# Editing a minibinder against a DinB family protein

The target was a DinB family protein from Paenibacillus.

Target sequence: MSAELEPLLVVFKEWVEFARSLQEQSEDIWNSSLEEGKWTIKDIVCHIMLWDKYFYEEAVHKMATGQPVALELGDFDEFNKQAMVYAKTISIQELVDKAVFYREAIISDIRTMPAHVIEQNSKDPSNKFNLTEYLHDFIWHDQHHINPIKDFLN

Starting binder sequence: NEEELEEIKRILAILFSAFRKLELMAAFFGGDFDEEEKKEYKKVLKEAEEEYNKLMELVKKNKPNEETKKQVKMIIEMYKEANSYFN

Co-folded model of the target and the binder:
Amino acid sequence: MSAELEPLLVVFKEWVEFARSLQEQSEDIWNSSLEEGKWTIKDIVCHIMLWDKYFYEEAVHKMATGQPVALELGDFDEFNKQAMVYAKTISIQELVDKAVFYREAIISDIRTMPAHVIEQNSKDPSNKFNLTEYLHDFIWHDQHHINPIKDFLN
Amino acid sequence: NEEELEEIKRILAILFSAFRKLELMAAFFGGDFDEEEKKEYKKVLKEAEEEYNKLMELVKKNKPNEETKKQVKMIIEMYKEANSYFN
Repeated sequence: MSAELEPLLVVFKEWVEFARSLQEQSEDIWNSSLEEGKWTIKDIVCHIMLWDKYFYEEAVHKMATGQPVALELGDFDEFNKQAMVYAKTISIQELVDKAVFYREAIISDIRTMPAHVIEQNSKDPSNKFNLTEYLHDFIWHDQHHINPIKDFLN
Repeated sequence: NEEELEEIKRILAILFSAFRKLELMAAFFGGDFDEEEKKEYKKVLKEAEEEYNKLMELVKKNKPNEETKKQVKMIIEMYKEANSYFN
């Protein structure tokens, strides 16, 4: 594992602690929208978890196991709609368990991945998946959602 | 020249990074960007556009190899797609 990634992984792992902390909140809070007509907190957590699941299965784990990474973003409107549907069917406990599971699985794969695999991933700028960019982009995405939730909860 | 051909490669790396980020933002938010999301998208796109224009000028002045030409074609298509999200 490249030493340069560890600071990013520390920040990336903060999602785990945040997701666990939300278990203290009532079901009414989880079902609250931060703004009228927008996603509930439960929708947001499910959205982040399903993106983690997708990138774990289609990118990070394939890279860690020596398989080629061929990311094809599907109909992202449909993907996000399915996250909202799934949020209605999954319990809060199971949702948090999955959110923690996929985030920790990604981190574990990156930490155990040989440094040369990471180096090769960054050599071709046209690769559809760049591991370092992924970490930066998902950290940004996490903060984009987490910060308004924190403000809502005080 | 050799310095400009190396600059083309550097700009290509910057543009691939920027357009991958823009594609991912579009995927994360679908067609339902809020105002903060739109602002961030447009900022990244504007910075990419500055590098894109520089790339196009350098490619006109130089004769890059076939691999570089292929990457420039990819960037042209990614730029078109990035601009399509807001018309």

All structures and outcomes here were computed, not measured in experiments.

## 1. Ala26Pro

The first variant put proline in place of Ala26, a residue in the binder's first helix with no consistent target contact. The modelled interaction got weaker, so the starting design remained the template, the best design so far.

Pro26 only grazed the target's Phe76 and Asn80. The binder's Phe28 gained contacts, but its Leu24 lost its packing against target Phe55, Asp137 and Phe138. Proline cannot donate a backbone hydrogen bond, so it may have distorted the helix.

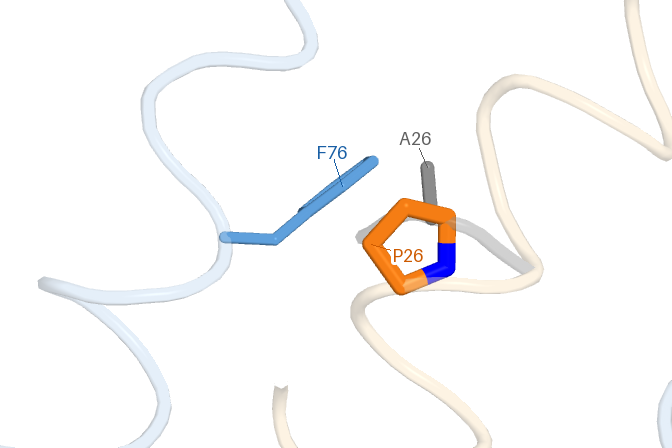
Ala26Pro beside target Phe76, with the old side chain in gray, the new one in orange and the target in blue. In every panel, a dashed line is a polar contact in that particular model; the text goes by what most predictions agree on, which may be fewer bonds.

## 2. Ser17Trp and Lys21Asn

Two neighbours on the first helix changed together: Ser17, which hydrogen-bonded to target Glu133, and Lys21, which lay against target Asp137. The pair was predicted to be severely damaging and was dropped.

No reliable binding pose emerged. Tryptophan may have been too large for serine's place, and asparagine gave up a positive charge beside an acidic residue, but neither edit was tested alone.

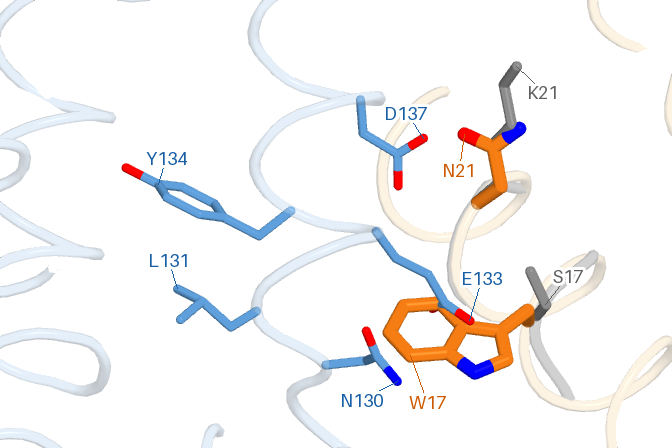
Ser17Trp and Lys21Asn laid onto the template's pose, near target Glu133, Tyr134 and Asp137.

## 3. Ser17Asp and Gln71Arg

Here Ser17, the partner of target Glu133, became aspartate. Gln71, which brushed the target's Asp124–Ser126 loop from the third helix, became arginine. This variant underperformed badly in silico.

It could not be placed on the target with confidence. Repulsion between the new aspartate and target Glu133 is a plausible cause, although the arginine may also have contributed.

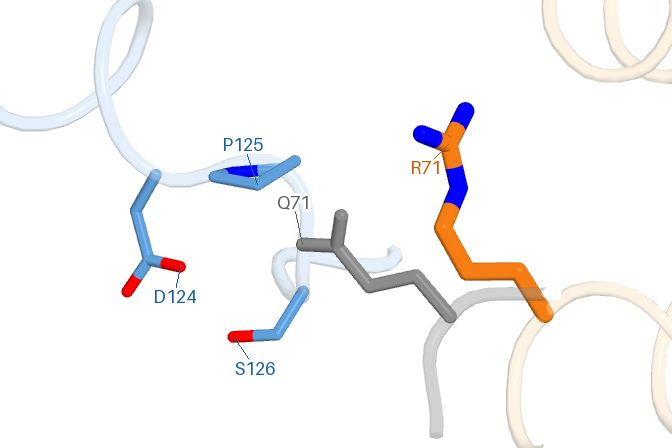
Gln71Arg beside target Asp124, Pro125 and Ser126.

## 4. Lys21Ile and Asp32Leu

Two charged binder residues became hydrophobic: Lys21, which rested on target Asp137, and Asp32, a loop residue without a regular partner. The edits were predicted to weaken binding greatly, and neither was kept.

The pose was too uncertain to interpret. Isoleucine may have been a poor neighbour for the target's aspartate, but its effect could not be separated from the loop edit.

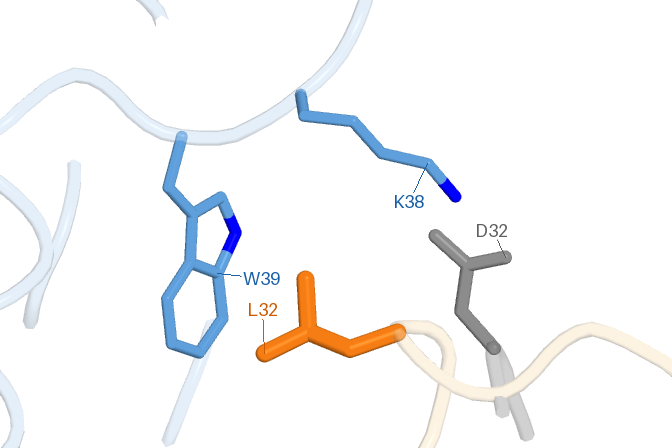
Asp32Leu laid onto the template's pose, near target Lys38 and Trp39.

## 5. Arg20Leu

Leucine replaced Arg20 in the first helix. The arginine had hydrogen-bonded to the backbone of target Pro125 and Asn127, leaned on Lys128 and formed a salt bridge with Glu133. The modelled interaction became far weaker.

No dependable pose remained. Leucine's side chain offers neither charge nor hydrogen bonds, so this single edit suggested that the arginine's polar network helped anchor the binder.

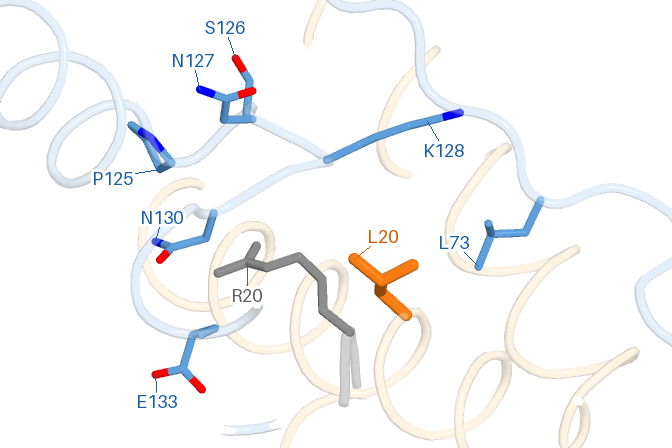
Arg20Leu among target Pro125, Asn127, Lys128 and Glu133.

## 6. Leu24Phe and Ala27Tyr

This variant added two aromatic rings to the first helix. Leu24 had nestled against target Phe55, Asp137 and Phe138, while Ala27 touched target Trp51 and Phe76 and made a backbone hydrogen bond to Asn80. The combination underperformed the template in silico.

Tyr27 kept alanine's contacts, reached target Leu73 and hydrogen-bonded to the backbone of Gly74. However, the binder's Phe24, Phe28 and Phe29 lost their links to target Phe138, Asn80 and His141, respectively. The added bulk may have shifted the helix.

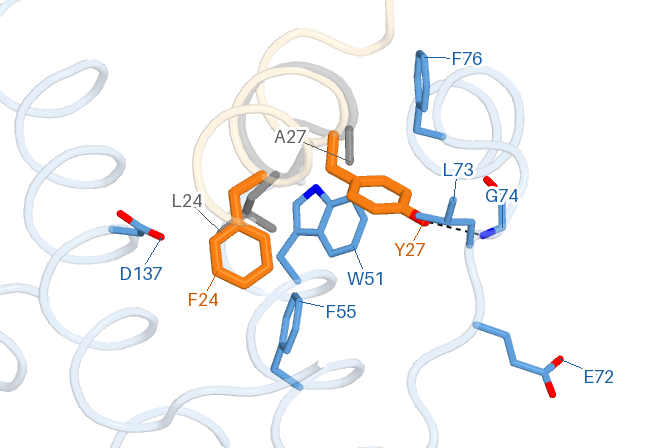
Leu24Phe and Ala27Tyr with target Trp51, Phe55, Leu73, Gly74, Phe76 and Asp137.

## 7. Arg20Gln

Arg20, which linked the binder to target Glu133 and the Pro125–Lys128 loop, was changed to glutamine. The edit was predicted to be damaging, and arginine stayed.

Gln20 merely skimmed that region, without the salt bridge or the hydrogen bonds to the backbone, and binder Phe29 lost contact with target His141. Polarity alone apparently could not replace arginine's reach and positive charge.

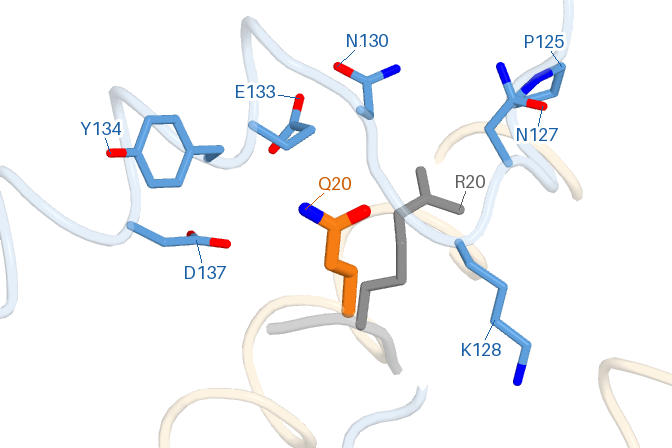
Arg20Gln near target Pro125, Asn127, Lys128 and Glu133.

## 8. Phe29Asn and Asp32Asn

Asparagine replaced both Phe29, which sat against target Trp140, His141 and His144 at the end of the first helix, and Asp32, which had no lasting contact. The pair was predicted to be tolerated, but brought no gain and was not adopted.

Asn29 lightly touched target Trp39 and Asn80, and Asn32 stayed unengaged. Meanwhile, the binder's Asp34 and Glu36 formed hydrogen bonds to target His144, perhaps compensating for the missing ring.

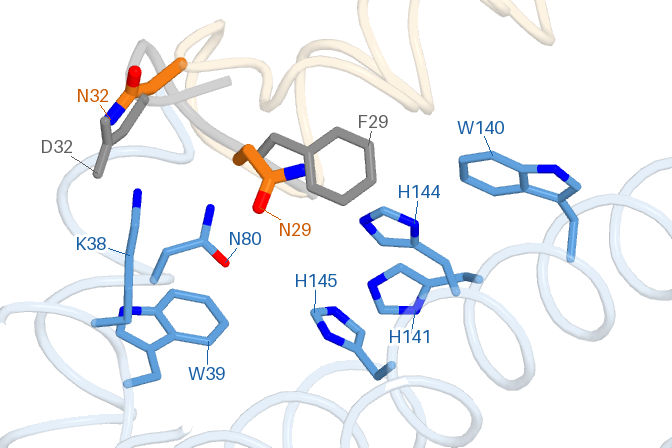
Phe29Asn and Asp32Asn with target Trp39, Asn80, Trp140, His141 and His144.

## 9. Leu24Phe

Leu24, the binder's contact with target Phe55, Asp137 and Phe138, now became phenylalanine on its own. Predicted binding was essentially unchanged, and the template kept leucine.

The ring still met target Phe55 and Asp137 but traded Phe138 for Leu73, while the backbone of binder Gly31 gained a hydrogen bond to target Asp77. This suggested that the loss in variant 6 came from Ala27Tyr, alone or combined with the larger residue at position 24.

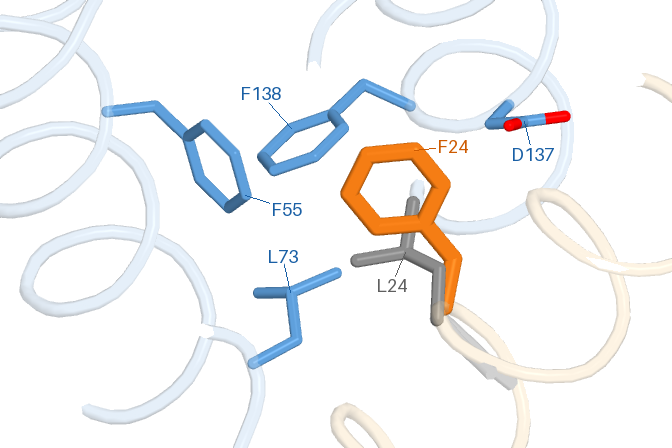
Leu24Phe among target Phe55, Leu73, Asp137 and Phe138.

## 10. Arg20Asp and Ala26Phe

One edit reversed the charge of Arg20, the salt-bridge partner of target Glu133. The other enlarged Ala26, which had no stable contact. Together they made the modelled interaction much weaker.

No convincing pose was found. Aspartate would be expected to repel target Glu133, and the result agreed with the other losses at binder position 20, though a cost from Phe26 could not be excluded.

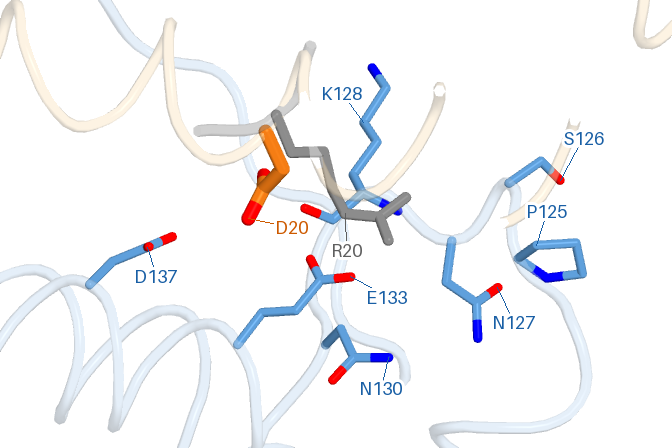
Arg20Asp laid onto the template's pose, near target Pro125, Asn127, Lys128 and Glu133.

## 11. Lys21Arg

Lys21, which lay against target Asp137, was exchanged for arginine, keeping the positive charge on the first helix. The variant outperformed the starting design in silico and became the new template.

The contacts did not explain the gain: Arg21 only grazed target Asp137, and binder Glu23 lost its packing against target Leu73. Arginine generally pairs well with aspartate, but this model showed no salt bridge between them.

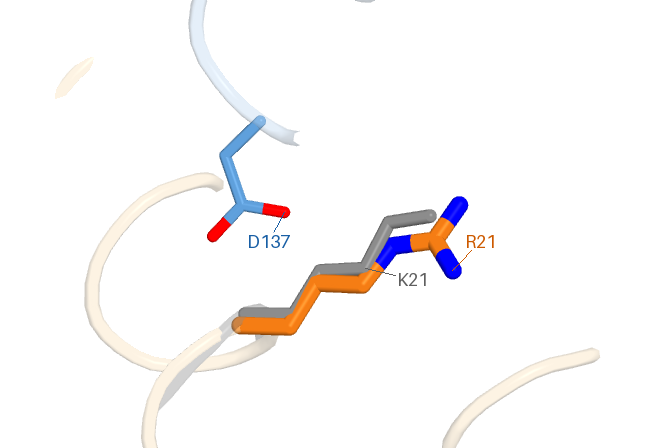
Lys21Arg beside target Asp137.

## 12. Glu36Ile

In the second helix of the new template, isoleucine replaced Glu36, which had only slight contact with target His144. The edit was predicted to be tolerated, with no real advantage, and was not carried forward.

Ile36 settled against target His144, and binder Arg21 formed a salt bridge with target Asp137. Closer packing at position 36 seemed to count for little.

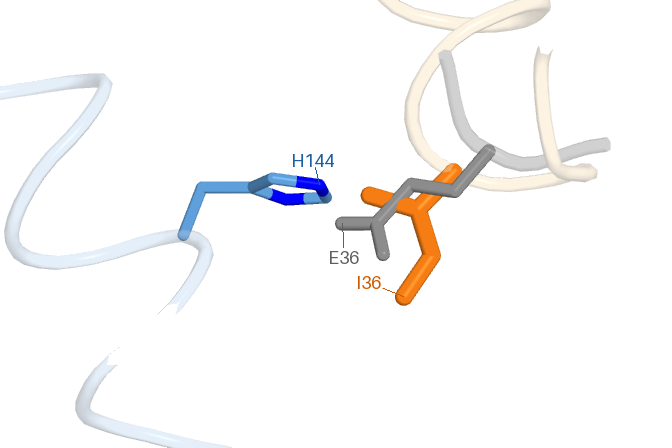
Glu36Ile beside target His144.

## 13. Phe16Trp

Phe16, whose ring rested on target Pro125 and Ser126 from the first helix, became tryptophan. This was predicted to weaken binding sharply, so phenylalanine stayed.

Without a trustworthy pose, there were no new contacts to inspect. The larger double ring may not have fitted against the target loop that binder Arg20 also held.

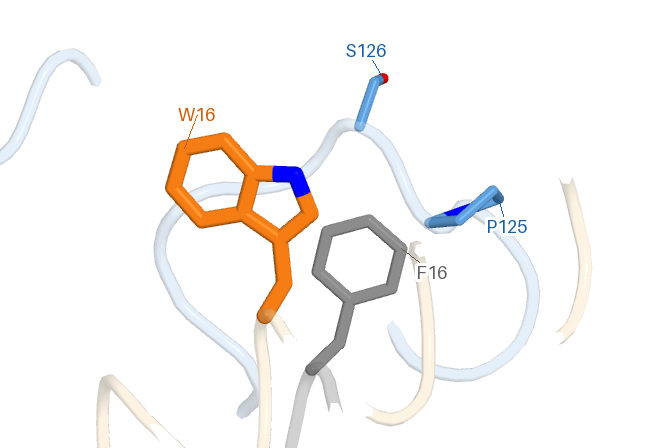
Phe16Trp next to target Pro125 and Ser126.

## 14. Phe28Leu

Leucine replaced Phe28, a first-helix residue that packed against target Trp51, Phe138 and His141 and hydrogen-bonded through its backbone to Asn80. The modelled interaction got stronger, and Leu28 joined Arg21 in the template.

Leucine preserved all those contacts, and binder Arg21 gained a salt bridge to target Asp137. That bridge had also appeared in variant 12 without benefit, so an easier fit of the smaller side chain among the target's rings may be the better explanation.

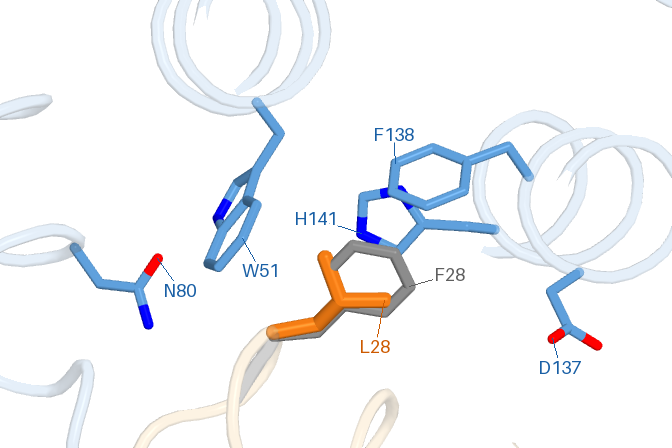
Phe28Leu with target Trp51, Asn80, Asp137, Phe138 and His141.

## 15. Glu37Ala and Gln71Tyr

Glu37 in the second helix, which touched and hydrogen-bonded to target His144, became alanine. Gln71 in the third helix, which skimmed target Asp124, Pro125 and Ser126, became tyrosine. The pair was predicted to be advantageous, and both edits were kept.

Tyr71 hydrogen-bonded to target Asp124 and lay against Pro125 and Ser126. Ala37 hardly reached target His144, but binder Asp34 took up a hydrogen bond to it, and binder Met25 regained contact with target Trp140. Tyrosine's closer fit to the loop could explain the gain, although neither edit was isolated.

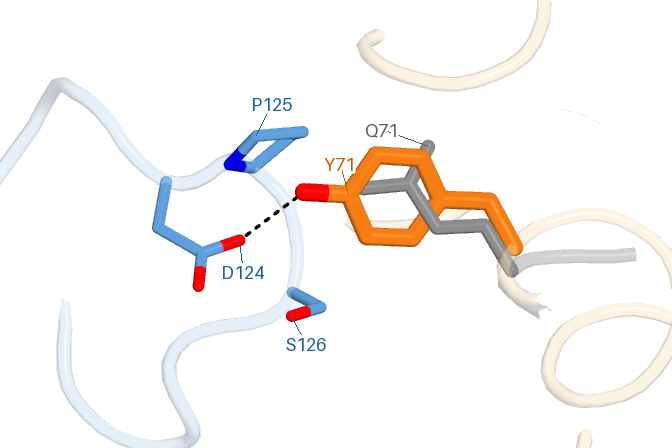
Gln71Tyr beside target Asp124, Pro125 and Ser126.

## What this target wants from a binder

The best design came from variant 15 and carried Lys21Arg, Phe28Leu, Glu37Ala and Gln71Tyr. It far outperformed the starting design in silico, with a confidently predicted interface.

Final binder sequence: NEEELEEIKRILAILFSAFRRLELMAALFGGDFDEEAKKEYKKVLKEAEEEYNKLMELVKKNKPNEETKKYVKMIIEMYKEANSYFN

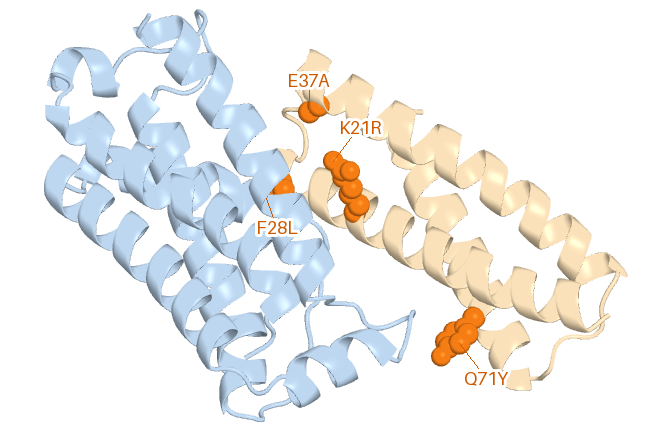
The whole final complex, with the target in pale blue, the binder in pale orange and side chains that differ from the start as orange spheres.

The predictions favor a binder whose first helix carries most of the interface, beginning with a polar stretch that complements the target's acidic residues. Arginine at binder position 20 had the clearest support: it engaged both target Glu133 and the nearby loop backbone, and every variant lacking it fared worse. Arginine was also preferred at position 21, opposite target Asp137. Small, neutral Ser17 appeared to suit target Glu133, though it was only changed alongside other edits.

Further along that helix, the predictions favor modestly sized hydrophobic side chains against the target's Trp51, Phe55, Phe76 and Phe138. That meant leucine or phenylalanine at binder position 24, probably alanine at 27, and leucine over phenylalanine at 28. The target's Asp124–Ser126 loop was covered by the binder's Phe16, Tyr71 and Met74. Contacts around target His144 looked more negotiable, since binder positions 29, 36 and 37 each changed in variants with no predicted loss.

The predictions argue against replacing the binder's Arg20, putting proline at position 26 or enlarging Phe16 to tryptophan. More tentatively, because the evidence came from paired edits, they also discourage a bulky or acidic residue at 17, an uncharged one at 21 and a large ring at 27.